# Designing a minibinder for an AraC family regulator

A tyrosine juts from a helix of the target, an AraC family transcriptional regulator from Balneola sp. Around it lie an isoleucine, a cysteine, an arginine and several acidic residues, making a site that is partly oily and partly charged.

The target sequence, which may be one domain of the protein: MHKIENAVDILGEHITRVTTVAEWAELMGYSSADYFSKKVKTHYGCSPKEIYIQQKIKKIKECLRTSPDDIYYCIARELGFANDTALYKFVNRHTGMCIGSLKRESEKGV

The starting design, a helical minibinder of 89 residues: MSEELKKWAKSIIRFALRRPDARSEFLADAIVYFAKMHGKKSLDDFEKEIEKELRKLAKEDPEKKKEYEDLLRIAREQFKRVKKKLEKQ

The predicted pose of the binder on its target:
Amino acid sequence: MHKIENAVDILGEHITRVTTVAEWAELMGYSSADYFSKKVKTHYGCSPKEIYIQQKIKKIKECLRTSPDDIYYCIARELGFANDTALYKFVNRHTGMCIGSLKRESEKGV
Amino acid sequence: MSEELKKWAKSIIRFALRRPDARSEFLADAIVYFAKMHGKKSLDDFEKEIEKELRKLAKEDPEKKKEYEDLLRIAREQFKRVKKKLEKQ
């Protein structure tokens, strides 16, 4: 069972495969997703969903920066999205930006 | 189309080279998705562009010629499978 302070780093290492709080709790060695969720919120001050979205956006920005010549379909597949449309929707929903603007932001290092 | 097709071919090849264990499934999925966006008649041009890029890589990097030729063989197999599947629809 992993310590709660490592939960975000461990999520980030598996961000392309982990999609539910239950999967994240299991990865951390917790038998109760509800108990794990409370521990996350207490320690980090954010819900597991909020942390997941932050980590996913972080990984998306990393891939956009490190693979500037790849088409978005391939970036989406690398990130665990079914296709580029799914990637576009996720980025727009959670950042309000189009993928091109996020890419330019990722290249500035901010 | 020609510039987009070239970008697709290059990017698909890079992904497949990075993921040798998943390249057949990835190629099949990418071919299906491409046909969905551009029509099944576009697959001949897409296949030709992938062949062109792999033959170019084999010339530029002869030490990896076998790897590029293996990927070309696998890509042709997936184009054949997807084209046959789409004909039944």

Every structure and binding effect described here is computed, not measured. All mutations are in the binder. Each variant is made from and compared with the reference, meaning the best design so far, which at first is the starting design.

## 1. Positions 12 and 26

Q: This variant has I to Q at position 12 and F to Y at position 26. In helix 1, I12 only grazes target Y73 and C74, while F26 in helix 2 rests against target R77. Would it outcompete the reference?

A: No, it is predicted to lose by a wide margin, and the reference stays. The variant cannot be placed reliably on the target, so its contacts are unknown. A polar amide beside an oily patch may be costly, but the added hydroxyl could also be responsible.

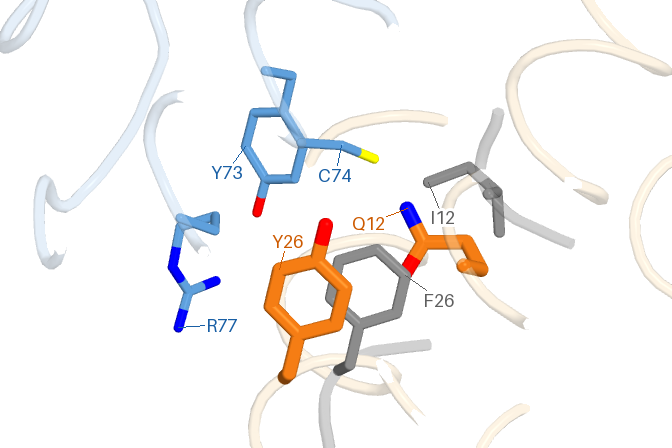
I to Q at position 12 and F to Y at position 26, with old side chains in gray, new ones in orange, and target Y73, C74 and R77 in blue. Here and below, any dashes link polar atoms that lie close in one sampled model; the text follows the consensus of the predictions, so the two can differ.

## 2. Positions 30 and 33

Q: In binder helix 2, A30 touches target Y73, and Y33 lies against target Y73, N83 and D84, hydrogen bonding to D84. What's the binding verdict on A to I at position 30 with Y to I at position 33?

A: Unfavorable: much weaker predicted binding, so neither is kept. No dependable bound arrangement emerges. Isoleucine may crowd the space that alanine fits, or fail to replace the tyrosine's ring and hydroxyl.

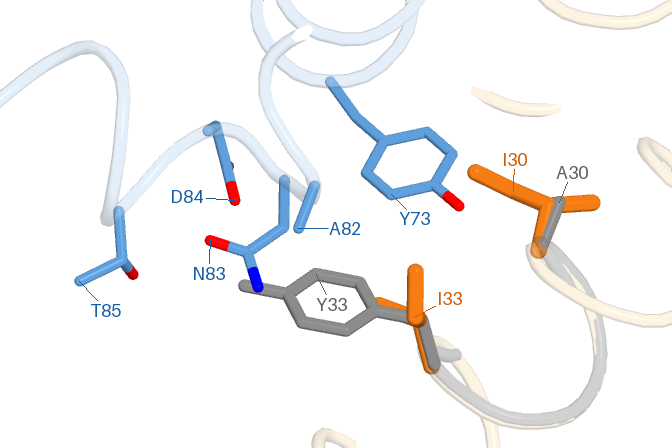
A to I at position 30 and Y to I at position 33, overlaid on the reference pose near target Y73, N83 and D84.

## 3. Position 15

Q: F15, in binder helix 1, sits against target C74, R77 and E78. I only have budget for variants that improve binding. Does F to Y at position 15 qualify?

A: It doesn't; predicted binding is flat, and F15 stays. Tyrosine touches the same residues, which suggests that the shared ring does the work. Binder R18 loses its salt bridge to target D70, with no evident net cost.

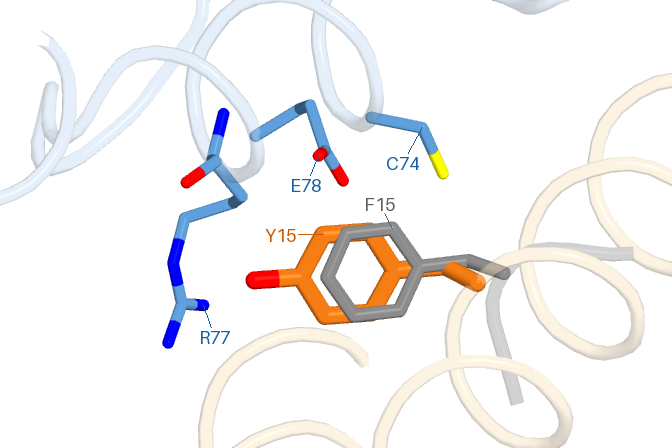
F to Y at position 15, beside target C74, R77 and E78.

## 4. Positions 18 and 33

Q: R18 in binder helix 1 forms salt bridges with target D70 and E78, while Y33 hydrogen bonds to target D84. Is R to V at position 18 with Y to F at position 33 expected to enhance or reduce affinity?

A: It is expected to reduce it greatly, and the variant is dropped. V18 makes no lasting contact, and binder R14 loses its hydrogen bond to the backbone of target D69. F33 still meets target Y73, N83 and D84 but has no hydroxyl to donate. The lost polar contacts probably explain the decline, though each mutation's share is unknown.

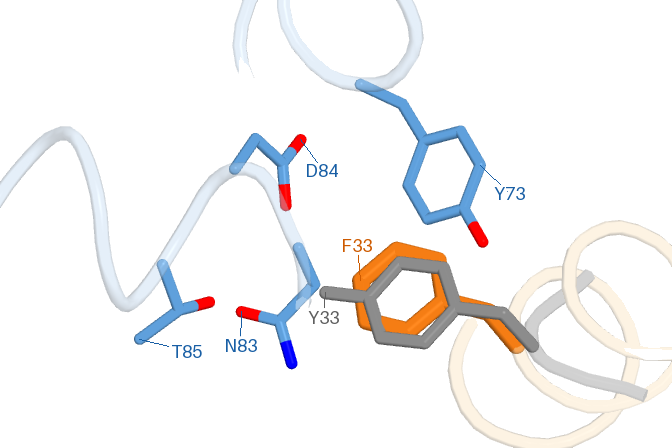
Y to F at position 33, beside target Y73, N83 and D84.

## 5. Positions 15 and 19

Q: This variant has F to E at position 15 and R to N at position 19. F15 covers target C74, R77 and E78, and R19, in the loop after helix 1, makes a salt bridge with that same E78. Is it a stronger binder than the reference, or a weaker one?

A: A weaker one, by prediction, so it is set aside. E15 still touches target C74 but brings a negative charge close to E78, and N19 has no stable partner. Repulsion, reduced packing and the missing salt bridge may all contribute.

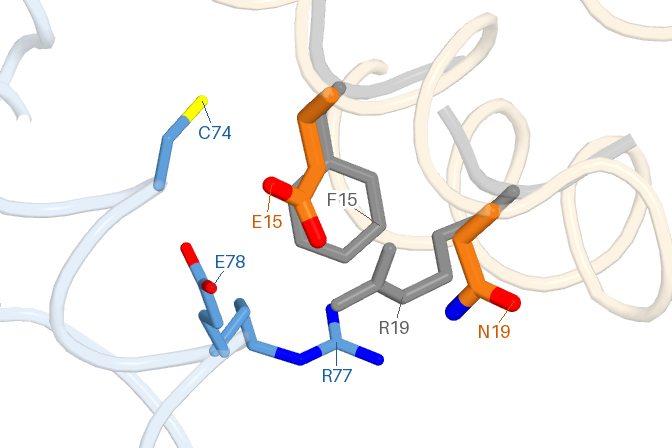
F to E at position 15 and R to N at position 19, near target C74, R77 and E78.

## 6. Position 33

Q: Binder Y33 leans on target Y73, N83 and D84 and hydrogen bonds to the last. Is Y to N at position 33, on its own, harmful or helpful to the complex?

A: It is predicted to be very harmful, and Y33 stays. No trustworthy complex is found, but here the loss belongs to a single mutation. Asparagine can form hydrogen bonds, yet it is probably too short to reach target D84 and lacks the ring's broad packing surface.

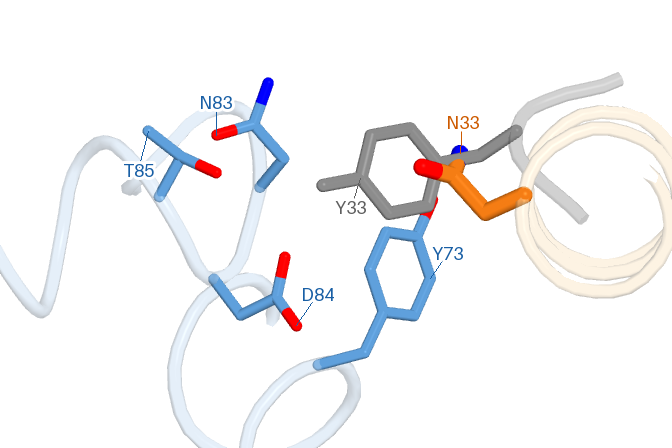
Y to N at position 33, beside target Y73, N83 and D84.

## 7. Position 12

Q: I12, in binder helix 1, makes only glancing contact with target Y73 and C74. Would a variant with I to F at position 12 outcompete the reference?

A: Yes, the prediction is that it would, and it becomes the reference. F12 settles against target I71 and C74. Binder K7 now touches target I71, and binder F26 reaches target C74. Some packing is lost: binder W8, F15 and Y33 part from target Y73, C74 and N83, respectively. The larger ring probably fills hydrophobic space that isoleucine leaves open, with its neighbors adjusting around it.

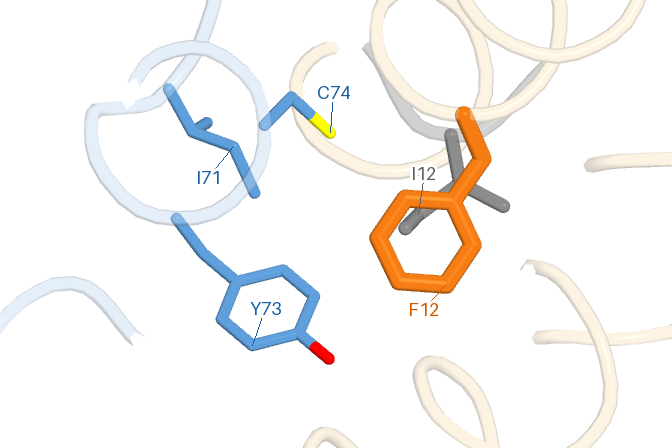
I to F at position 12, beside target I71, Y73 and C74.

## 8. Positions 18 and 33

Q: Binder R18 pairs with target D70 and E78, while Y33 rests on target Y73 and hydrogen bonds to D84. What's the binding verdict on R to N at position 18 with Y to N at position 33?

A: Unfavorable: computed binding is far weaker, and the reference holds. The variant has no reliable placement. Asparagine at position 33 is already damaging alone in variant 6, so this result says little about position 18.

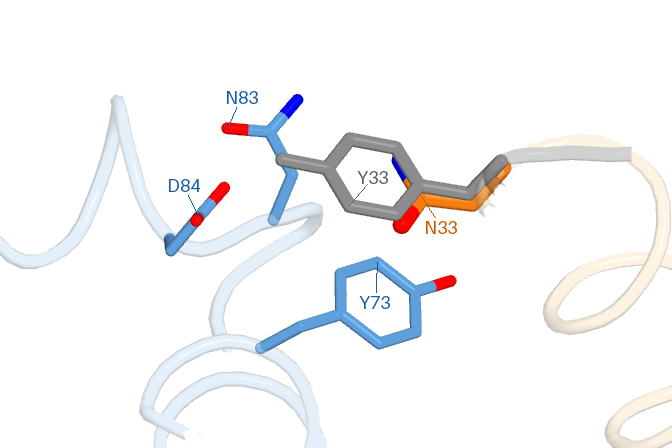
Y to N at position 33, overlaid on the reference pose near target Y73, N83 and D84.

## 9. Positions 8 and 19

Q: W8 in binder helix 1 touches target I71, and loop residue R19 forms a salt bridge with target E78. If my budget covers only improvements, does W to H at position 8 with R to H at position 19 qualify?

A: It qualifies; predicted binding goes up, and both histidines join F12 in the reference. H8 keeps the contact with target I71, and H19 both hydrogen bonds to target E78 and lies against it. Binder A30 no longer touches target Y73. A compact, close-fitting ring may suit the glutamate better than a flexible arginine does, but neither mutation is tested alone.

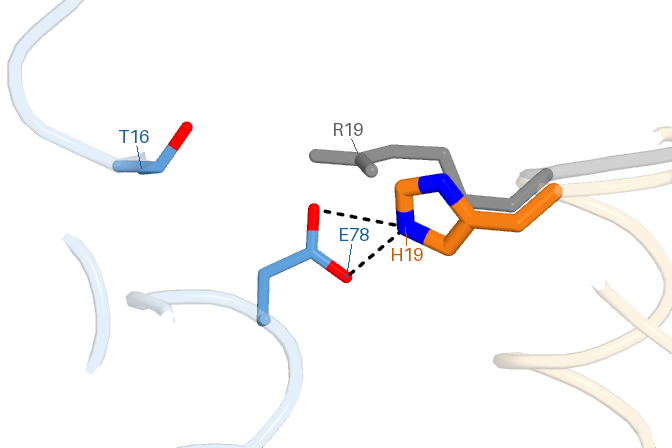
R to H at position 19, with target T16 and E78.

## 10. Positions 15 and 21

Q: Binder F15 now rests on target R77 and E78, while loop residue D21 has no steady partner on the target. Is F to Y at position 15 with D to E at position 21 expected to be affinity-enhancing or affinity-reducing?

A: Expected to be neither, so the reference is unchanged. Y15 keeps the same packing, and E21 remains unengaged. Both mutations are conservative, which probably explains the tie.

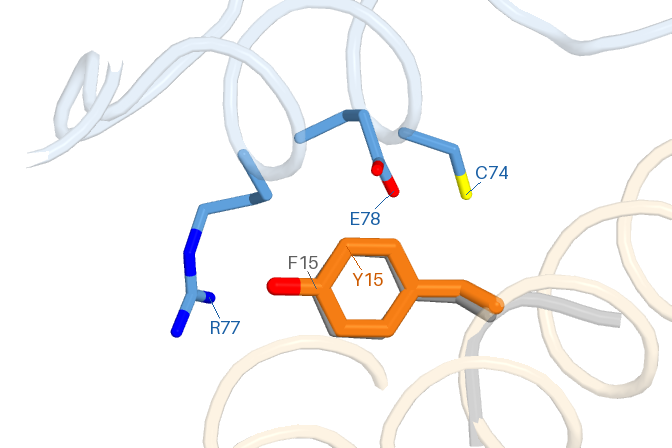
F to Y at position 15, near target C74, R77 and E78.

## 11. Position 15

Q: Here F to Y at position 15 comes alone, altering the ring that lies on target R77 and E78. Which better describes this variant: a stronger binder than the reference, or a weaker one?

A: Neither; it is modelled as binding equivalently, and F15 is retained. Y15 has the same neighbors, and its hydroxyl appears to find nothing useful to bond with on the target.

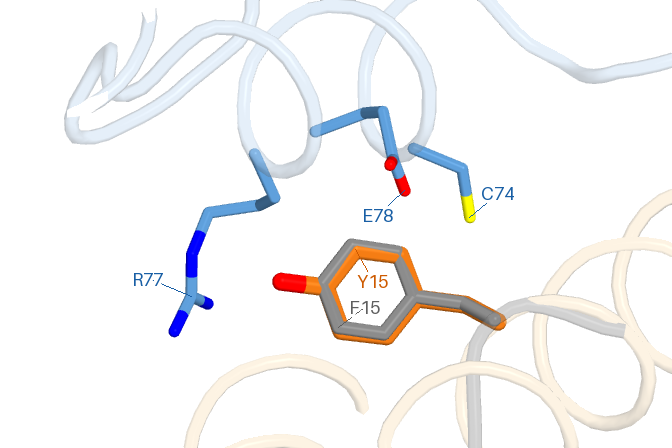
F to Y at position 15, with target C74, R77 and E78 alongside.

## 12. Positions 15 and 77

Q: Binder F15 contacts target R77 and E78, whereas the binder's own E77, in helix 4, makes no lasting target contact. Is F to Y at position 15 with E to K at position 77 harmful or helpful?

A: Neither; the predicted effect is roughly neutral, and the pair is not kept. Y15 packs as phenylalanine does, and K77 stays out of the interface, where a reversed charge presumably matters little.

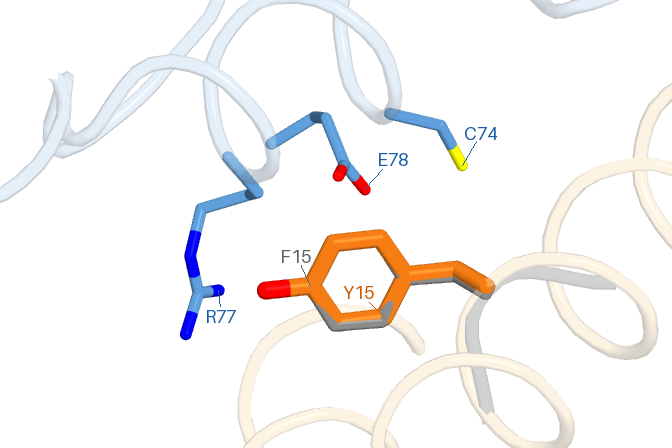
F to Y at position 15, shown with target C74, R77 and E78.

## 13. Positions 15 and 47

Q: This variant combines F to Y at position 15, against target R77 and E78, with E to Q at position 47, a helix 3 site without regular target contact. Would it outcompete the reference?

A: Plausibly not; they look evenly matched in the prediction, so the reference stands. Y15 again preserves the packing, and Q47 gains no partner. The charge removed seems unimportant to the interface.

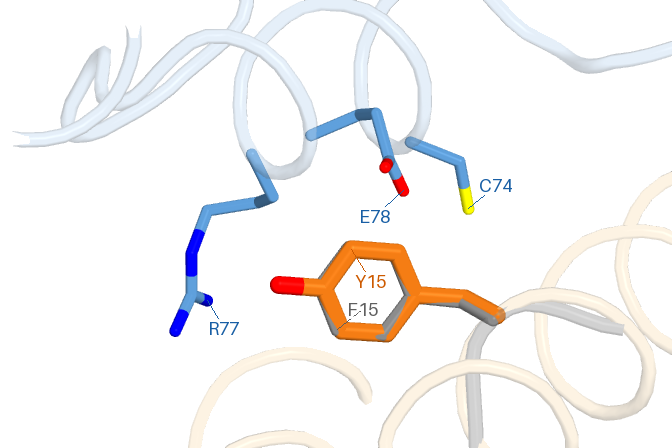
F to Y at position 15, next to target C74, R77 and E78.

## 14. Position 19

Q: The binder's loop residue H19 nestles against target E78 and hydrogen bonds to it. What's the binding verdict on H to F at position 19?

A: Unfavorable: far weaker predicted binding, so H19 stays. There is no credible bound structure to inspect. Histidine and arginine can both donate a hydrogen bond to a carboxylate and phenylalanine cannot, so the likely lesson is that a ring alone is not enough here.

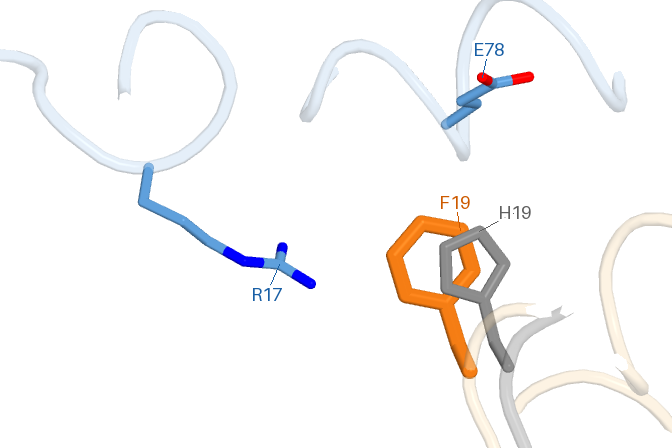
H to F at position 19, with target R17 and E78.

## 15. Position 50

Q: I50, in binder helix 3, has no consistent contact with the target. With a budget only for better binders, does I to M at position 50 qualify?

A: It doesn't; computed binding is flat, and I50 remains. Methionine makes no steady contact either, and the binder apparently tolerates this exchange of hydrophobic side chains.

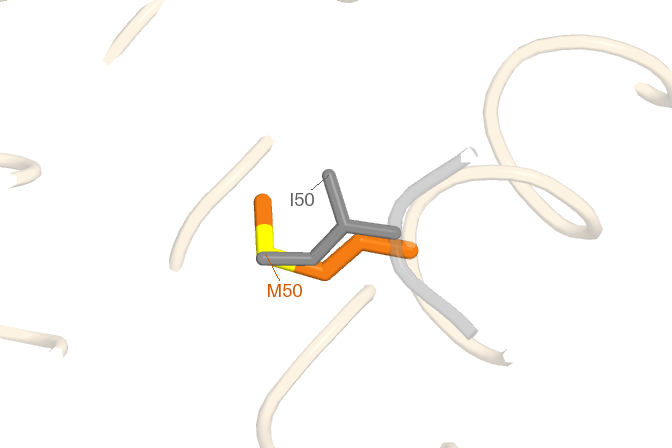
I to M at position 50, with no target residue close enough to draw.

## 16. Positions 24 and 87

Q: Neither S24 in binder helix 2 nor E87 in helix 4 holds on to the target. Is S to H at position 24 with E to A at position 87 expected to raise or lower affinity?

A: It is expected to do neither, and the reference carries on. H24 and A87 are just as uninvolved. Although helix 2 supplies part of the interface, position 24 seems to lie outside its binding face.

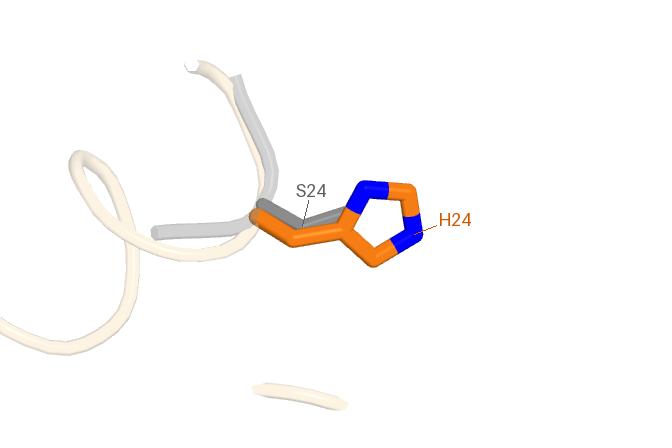
S to H at position 24, with no target residue near enough to show.

## 17. Position 73

Q: The binder's R73 sits in helix 4 without a stable target contact. Does R to E at position 73 give a stronger binder than the reference, or a weaker one?

A: Neither; predicted binding is equivalent, and the mutation is left behind. The glutamate also finds no partner, so it is probably too far from the site's acidic residues to be repelled much.

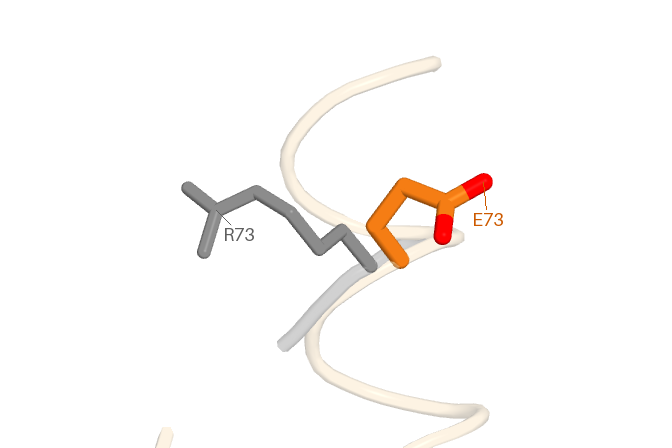
R to E at binder position 73, with no target residue within drawing range.

## 18. Position 64

Q: K64 lies in a binder loop and has no sustained contact with the target. Is K to R at position 64 harmful or helpful to the complex?

A: Neither; it is computed to be roughly neutral, and K64 stays. Arginine keeps the positive charge and adds no contact, which likely accounts for the result.

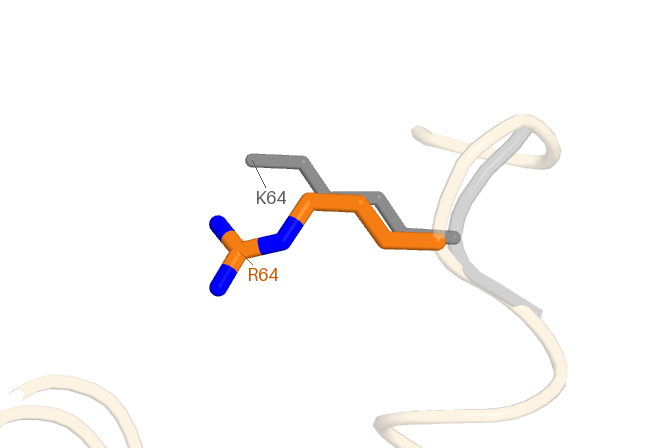
K to R at position 64, with no target residue close enough to appear.

## What this target wants from a binder

The best design overall is variant 9, which carries W to H at position 8, I to F at position 12 and R to H at position 19. It is predicted to bind far better than the starting design, and its interface is modelled with confidence.

Its sequence: MSEELKKHAKSFIRFALRHPDARSEFLADAIVYFAKMHGKKSLDDFEKEIEKELRKLAKEDPEKKKEYEDLLRIAREQFKRVKKKLEKQ

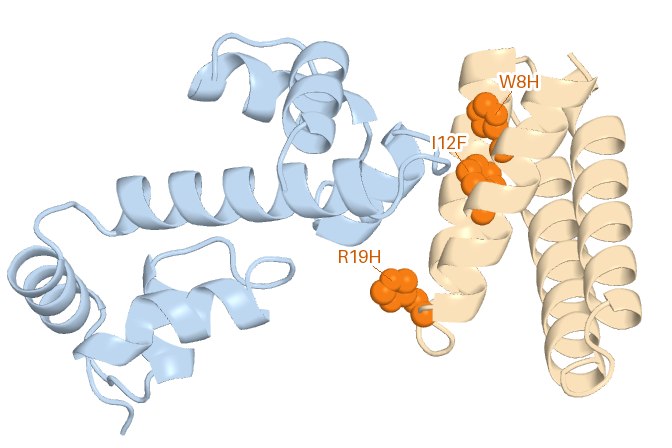
The whole final complex, with the target in pale blue, the binder in pale orange, and side chains that differ from the start as orange spheres.

The predictions favor a large hydrophobic ring at binder position 12, where phenylalanine covers target I71, Y73 and C74 in the final complex. Binder K7, H8 and S11 also gather around target I71. Position 15 accepts either phenylalanine or tyrosine against target R77 and E78. Binder F26 and D29 flank that arginine too, with D29 forming a salt bridge.

Around this packing, the predictions favor hydrogen bond donors and positive charges facing the target's acids. Binder S11 bonds to target D70 and the backbone of I71, and binder R14 pairs with target D70 and bonds to the backbone of D69. Binder R18 bridges target D70 and E78, although none of these three positions is mutated alone. The evidence is firmest for histidine at position 19, facing target E78, and tyrosine at position 33, facing target Y73 and D84. Each combines a ring with a donor, and a single substitution at either sharply lowers predicted binding.

The predictions argue against a purely hydrophobic ring at position 19 and a short side chain at position 33. Paired mutations also counsel caution, less conclusively, about a polar residue at position 12, a bulky one at position 30, an acid at position 15 and the removal of R18. The mutations tried away from the interface leave predicted binding about where it is.